# Fitting a nanobody to a Streptomyces DUF7848 protein

The target is a DUF7848 domain-containing protein from Streptomyces, possibly a single domain of it, and the binder is a nanobody. The structures here are computed, and every statement about binding rests on a prediction rather than a measurement.

Target sequence: MSGGYRFARFPLVRRSGPLVFRVQCEVCAEIGPQAETGDAAMMWAVLHLDDHPGRELFRELSSTPYRAEPHS

Starting design: QVQLVESGGGLVQAGDSLRLSCAASGRTDNLKAGGWFRQALGKEREFVAVINTISGSTYYTDSVKGRFTISRDNAKNTVYLQMNSLKPEDTAVYYCARIARTRSPSTGRRSYELYWGQGTQVTVSS

Predicted starting complex, target first:
């Protein structure tokens, strides 16, 4: 129970599904495509910098899937 | 919206050359980039090369610099990987990747999609 989230009747639990990645340019807020590896997600950042010299700050974003689940 | 078909893989000996092709079909007017990734047995898919198909700028992983060349023919919507001085360590399934710029249907804002081919096997014997 500790480390989870509870709504009235449902915790949020990590469900099956891939960890996925995107990269955001922190100068212009654009976000590249979803990818299943960090390297694939970073490909967009390299091209974004090539097209926009000076937009040099990036953040790697990752996400994991959750679902709501009744209490057992 | 975009289909990618790789060709040119095969079985070769160390020191040989191969040329991979990746032909895009479907909606191709919004493609910005092309690239190659590879996946050896038991390993994660790794970056090999990318080309900005507008500017022609290219970028490579260190282990292939000087040996591999990525290029494009925009009239044919095709990206190539010329692989010279092949080594057994280059053995992998090679995947073509393309980045398209679109608009998010929910927000109308600029969006990007990553498309993959089905892969072509390259095997380099010692």
């Amino acid at each position: 129970m500790s480390g989870g989230y509870r709504f009235a009747r449902f915790p949020l639990v990590r469900r099956s599904g891939p960890l996925v990645f995107r990269v955001q340019c922190e100068v212009c807020a654009e976000i590249g495509p979803q990818a299943e590896t960090g390297d694939a997600a970073m490909m967009w950042a390299v091209l974004h910098l090539d097209d926009h010299p000076g937009r040099e700050l990036f953040r790697e974003l990752s996400s994991t899937p959750y679902r709501a689940e009744p209490h057992s | 919206q975009v289909q990618l078909v790789e060709s040119g893989g095969g079985l070769v000996q160390a020191g040989d050359s191969l040329r991979l092709s990746c032909a895009a079909s479907g909606r191709t007017d919004n493609l910005k980039a092309g690239g190659w990734f590879r996946q050896a047995l038991g390993k994660e898919r790794e970056f090999v090369a990318v080309i900005n198909t507008i500017s022609g700028s290219t970028y490579y992983t260190d282990s292939v610099k000087g040996r591999f060349t990525i290029s494009r023919d925009n009239a044919k919507n095709t990206v190539y990987l010329q692989m010279n001085s092949l080594k057994p360590e280059d053995t992998a399934v090679y995947y073509c990747a393309r980045i398209a710029r679109t608009r998010s249907p929910s927000t109308g804002r600029r969006s990007y999609e990553l498309y993959w081919g089905q892969g072509t096997q390259v095997t380099v014997s010692s």

Numbering runs sequentially along each chain, without an antibody scheme. The nanobody sits against a target helix spanning roughly D39 to D51 and the loop before it. Its framework residues F37 and W116 cover the helix's early end around A40, while A33, V50 and I99 meet the hydrophobic middle at M43, W44 and L47. In CDR2, N52, S55, S57 and Y59 hydrogen-bond to the target's D50. In CDR3, R110, Y112 and L114 reach the target loop between E30 and A35.

All mutations are in the binder, and each variant is compared with the working design, the best one so far.

## 1. Y59D and Y112H

Y59 rests on the target's V46 and D50 and hydrogen-bonds to D50. Y112 lies against the target's E30, G32, P33 and W44, hydrogen-bonding to E30. With Y59D and Y112H, predicted binding is weaker. H112 keeps those partners and adds hydrogen bonds to W44 and the I31 backbone, but D59 only grazes V46. A carboxylate near the acidic D50 is a plausible culprit, though the mutations are not separated.

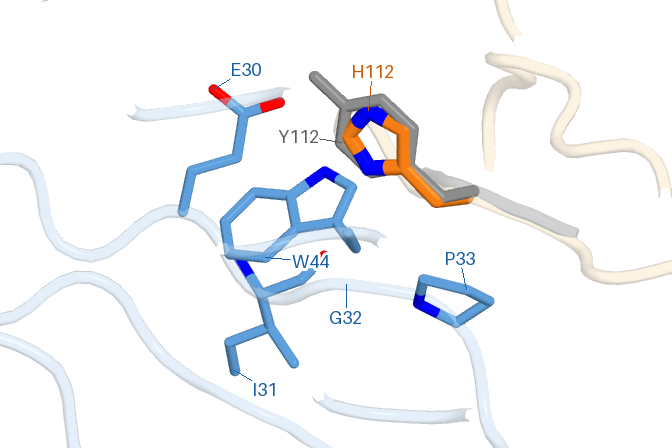
Y112H beside target E30, I31, G32, P33 and W44, with the old side chain gray, the new one orange and target residues blue. Here and below, any dashes link polar atoms that lie close in one sampled model; the description keeps to bonds found in a majority of the models.

## 2. S57K and Y112I

S57K replaces a hydroxyl bonded to the target's D50, and Y112I removes the ring between the target's loop and W44. The variant ranks worse. No reliable pose emerges, so we cannot tell whether lysine reaches D50 or which mutation does the harm.

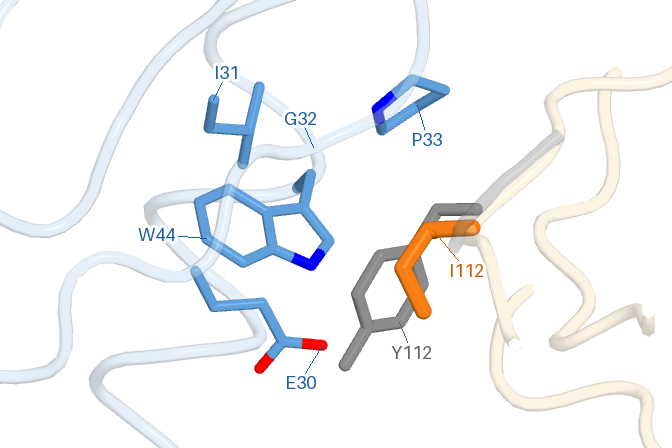
Y112I with target E30, I31, G32, P33 and W44.

## 3. N52L and Y112L

N52 touches the target's L47 and hydrogen-bonds to D50 and D51, while Y112 bonds to E30. Both become leucine, and computed binding goes down. The model cannot place the nanobody with confidence. Leucine's side chain makes no hydrogen bonds, which could matter at either acidic site.

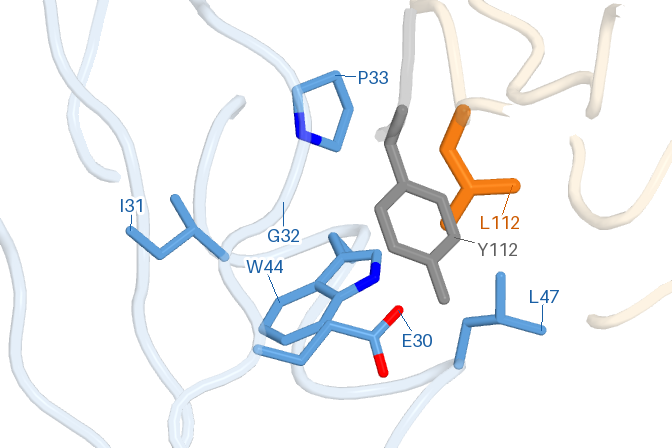
Y112L with target E30, I31, G32, P33, W44 and L47.

## 4. A33I and A97W

A33 in CDR1 touches the target's L47, and A97 at the base of CDR3 just brushes M43. Enlarging them with A33I and A97W decreases predicted affinity. The pose is uncertain, but there may be too little room against the helix for this much added bulk.

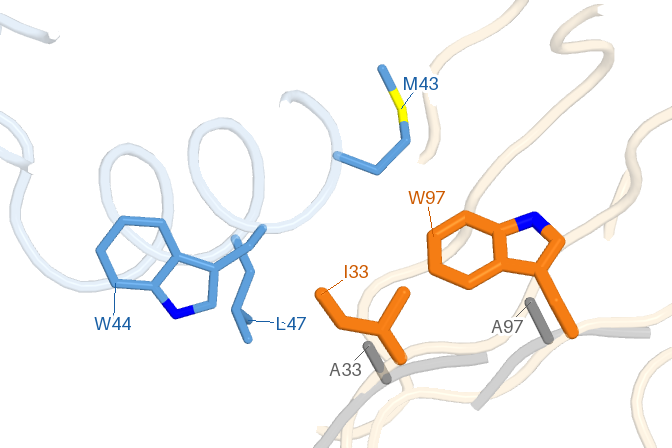
A33I and A97W with target M43, W44 and L47.

## 5. Y112W

Y112W alone enlarges the ring that contacts the target's E30, G32, P33 and W44. Predicted binding is stronger, and this becomes the working design. Tryptophan keeps those contacts, including the E30 hydrogen bond, and also reaches L47. The salt bridge to E30 passes from the binder's R110 to R101. The broader indole probably spans the gap between loop and helix better while still offering a hydrogen-bond donor.

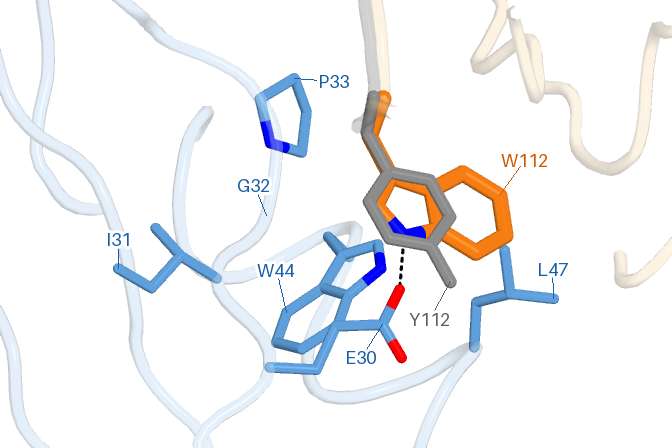
Y112W with target E30, I31, G32, P33, W44 and L47.

## 6. N52Y

N52Y puts an aromatic ring in place of the amide that touches the target's L47 and bonds to D50 and D51. This variant ranks worse. Y52 lies on V46 and L47 and bonds to the M43 backbone, but no longer to the aspartates. The binder's Y59 also loses D50, and A33 loses L47. The new packing apparently does not repay the disrupted polar network.

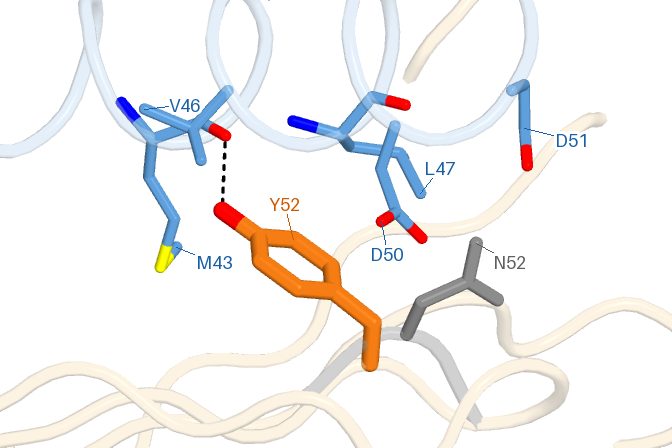
N52Y with target M43, V46, L47, D50 and D51.

## 7. S104D and W112Y

S104 in CDR3 has no lasting target contact, whereas W112 stretches from the target's E30 to L47. Combining S104D with W112Y lowers computed binding. D104 also stays clear of the target, tyrosine falls short of L47, and the R101 salt bridge disappears. Undoing the tryptophan could account for this, leaving the effect of S104D unknown.

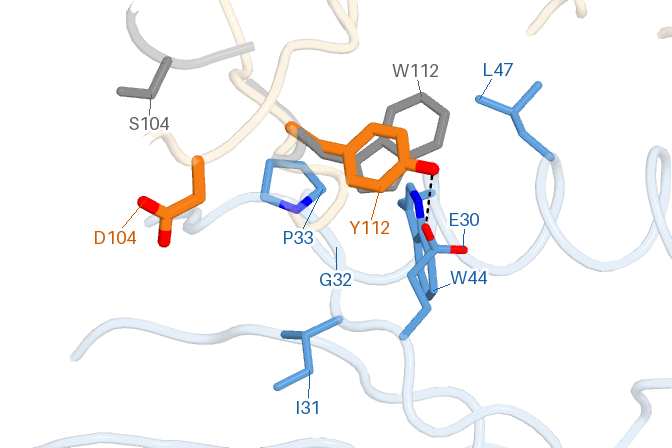
W112Y and S104D with target E30, I31, G32, P33, W44 and L47.

## 8. G34W

G34 in CDR1 makes only glancing contact with the target's M43. With G34W, predicted affinity decreases sharply. The tryptophan finds no stable partner on the target, and contacts shift around it: the binder's K32 gains L47 and a salt bridge to D51, while F37 loses D39, A97 loses M43 and W112 loses L47. The bulk likely disturbs how the whole binding face sits.

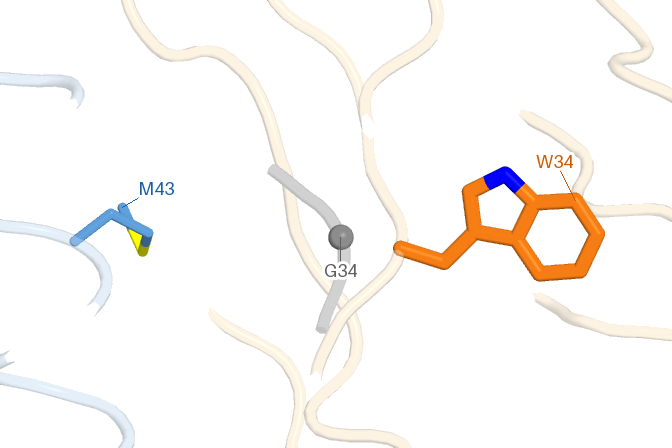
G34W with target M43.

## 9. S55F

S55 hydrogen-bonds to the target's D50, and S55F swaps its hydroxyl for a phenyl ring. Predicted binding is weaker. F55 leans on D51 and loses the D50 bond, probably a poor exchange, since a nonpolar ring does little to satisfy a carboxylate.

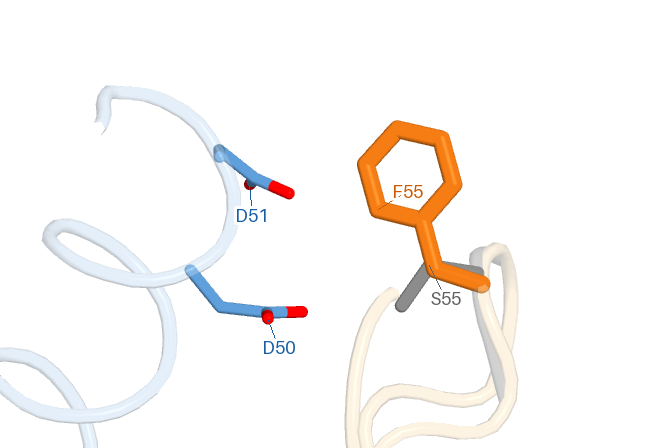
S55F with target D50 and D51.

## 10. E113V

E113 in CDR3 only skims the target's P33. E113V leaves computed binding about the same, and it is not kept. Valine is just as marginal a contact, suggesting that this side chain contributes little.

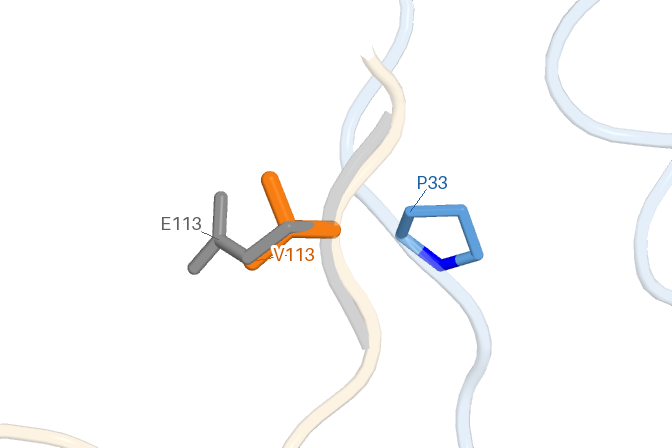
E113V with target P33.

## 11. D29F and S57N

D29 in CDR1 has no persistent target contact, and S57 hydrogen-bonds to the target's D50. With D29F and S57N, predicted affinity is essentially unchanged, so the working design stays. F29 remains off the interface. N57 keeps the bond and adds packing against D50, without evident benefit in this pairing.

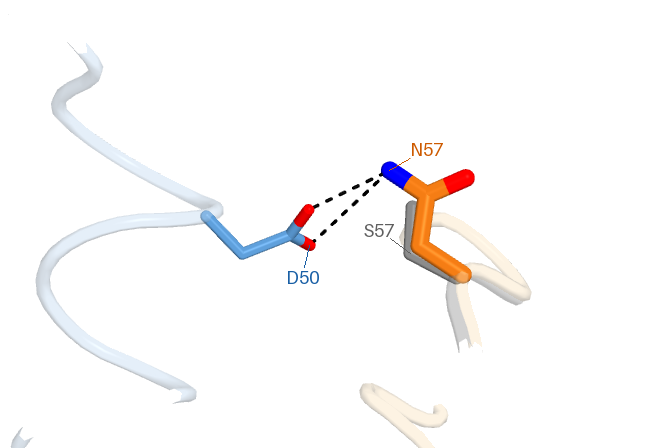
S57N with target D50.

## 12. Y59Q and W112G

Y59Q takes the ring off the target's V46 and D50, and W112G deletes the side chain lying between the target's loop and helix. The variant ranks far worse and has no dependable pose. Removing aromatic surface from both sites probably leaves too little to seat the nanobody, though their shares of the loss are unknown.

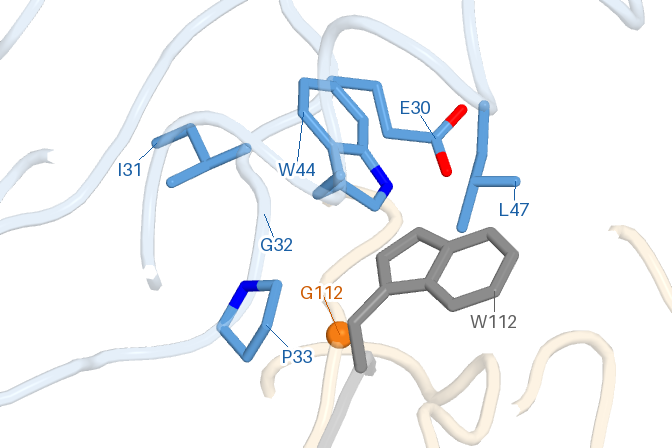
W112G with target E30, I31, G32, P33, W44 and L47.

## 13. S57Q

S57Q lengthens the polar side chain bonded to the target's D50. Computed binding holds about level, and the mutation is not carried forward. Q57 touches D50 without a hydrogen bond, while the binder's N52 gains packing on D50 and Y59 loses it. The bond from 57 seems dispensable while its neighbours keep theirs.

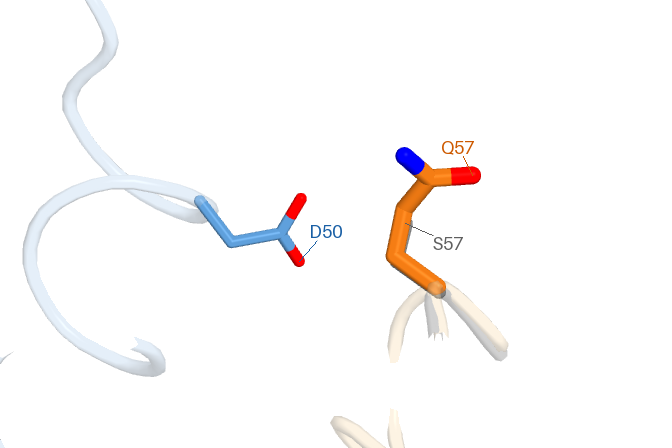
S57Q with target D50.

## 14. S55T and W112Y

S55T adds a methyl group beside the hydroxyl bonded to the target's D50, and W112Y shrinks the ring that extends to L47. Predicted binding is much weaker. T55 keeps its hydrogen bond. Y112 again misses L47, and the E30 salt bridge returns from R101 to R110. Losing tryptophan probably contributes, but the contacts do not explain so large a drop.

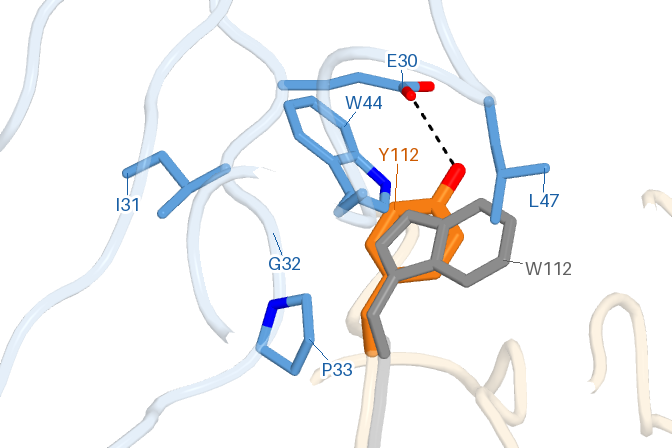
W112Y with target E30, I31, G32, P33, W44 and L47.

## 15. I99V and L114P

In CDR3, I99 sits on the target's M43 and W44, and L114 on P33 and A35. With I99V and L114P, computed binding goes down steeply, and no convincing pose is found. Valine offers less hydrophobic surface and proline may distort the backbone, so either could be responsible.

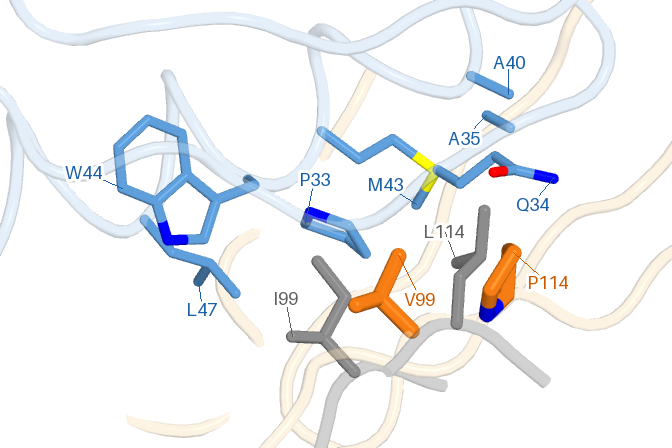
I99V and L114P with target P33, Q34, A35, A40, M43, W44 and L47.

## 16. T53L and S57N

T53 in CDR2 makes no consistent target contact, while S57 bonds to the target's D50. T53L with S57N increases predicted affinity, and both enter the working design. N57 bonds to and packs against D50, and the binder's framework F47 gains a backbone hydrogen bond to D39. L53 stays off the target. Since S57N made no difference alongside D29F, leucine may help indirectly, perhaps by shaping CDR2, but neither mutation is tested alone.

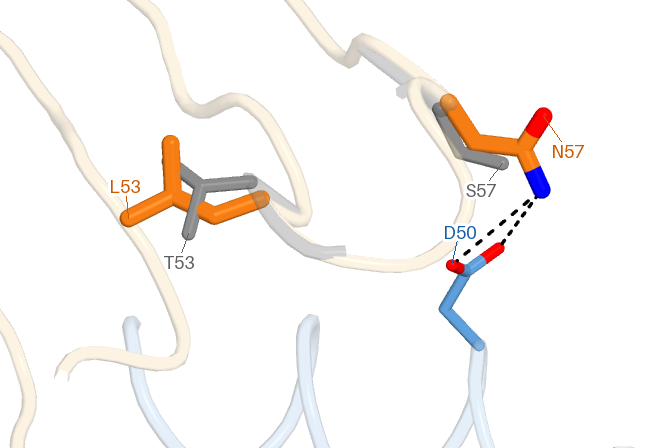
S57N and T53L with target D50.

## 17. G34W and W112L

G34 now has no regular target contact, and W112 still links the target's E30, G32 and P33 with W44 and L47. The variant carrying G34W and W112L ranks far worse. W34 again finds no partner, and L112 retains only G32 and W44, losing the E30 bond. G34W was very costly by itself earlier, so the leucine's share is unclear.

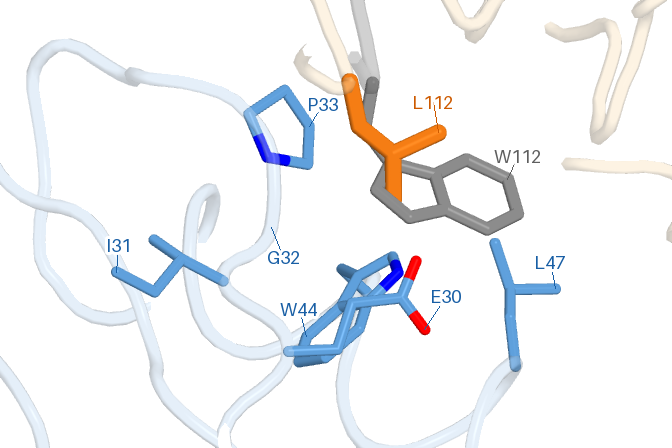
W112L with target E30, I31, G32, P33, W44 and L47.

## 18. A33F and S55R

A33 touches the target's L47, and S55 bonds to D50. Changing them to A33F and S55R weakens predicted binding. F33 covers M43 as well as L47, but the binder's N52 and I99 lose L47, and V50 loses V46. R55 scarcely meets D50 or D51 and forms no salt bridge. Crowding by the ring and loss of the serine's bond are both plausible causes.

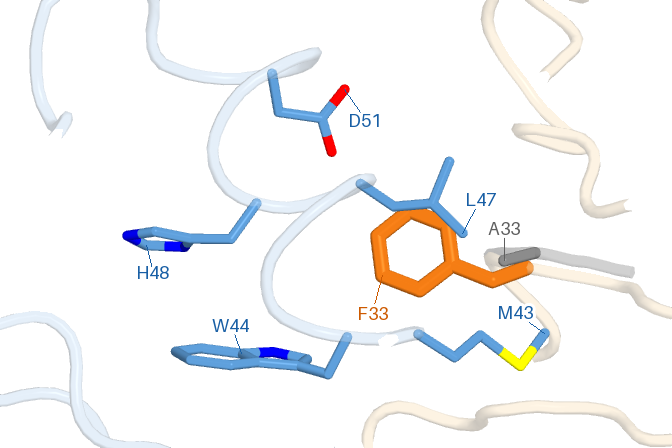
A33F with target M43, W44, L47, H48 and D51.

## The final design and what the target wants

The best design carries Y112W, T53L and S57N. It ranks far better than the start, with moderate confidence in its predicted interface.

Final design: QVQLVESGGGLVQAGDSLRLSCAASGRTDNLKAGGWFRQALGKEREFVAVINLISGNTYYTDSVKGRFTISRDNAKNTVYLQMNSLKPEDTAVYYCARIARTRSPSTGRRSWELYWGQGTQVTVSS

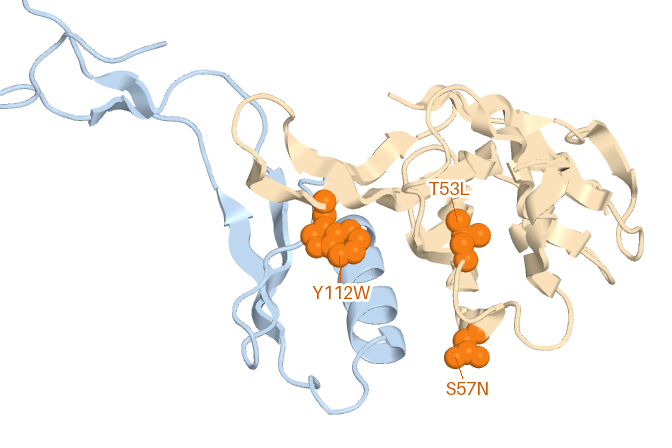
The final complex, with the target pale blue, the binder pale orange and the side chains that differ from the start as orange spheres.

The predictions favor a large aromatic hydrogen-bond donor at binder position 112. Tryptophan there bonds to the target's E30 and packs from G32 and P33 across to W44 and L47, with the binder's R101 nearby as a salt-bridge partner. This is the only gain traced to a single mutation.

At the target's D50 and D51, they favor neutral hydrogen-bond donors: compact ones at binder positions 52 and 55, and tyrosine at 59. Position 57 is more forgiving, accepting serine, asparagine or glutamine, and the best result pairs N57 with L53. Aromatic rings at 52 or 55 lower predicted binding, and the variants placing lysine or arginine near these aspartates also rank worse, although each carries a second mutation.

Between these sites, the modelled interface relies on hydrophobic residues: the binder's F37, V50, I99 and W116 along the helix, and L114 on the loop. The predictions favor keeping these and leaving the binder's G34 small, and probably A33 and A97 too. Added bulk against the helix, or trimming of the side chains that already cover it, is best avoided.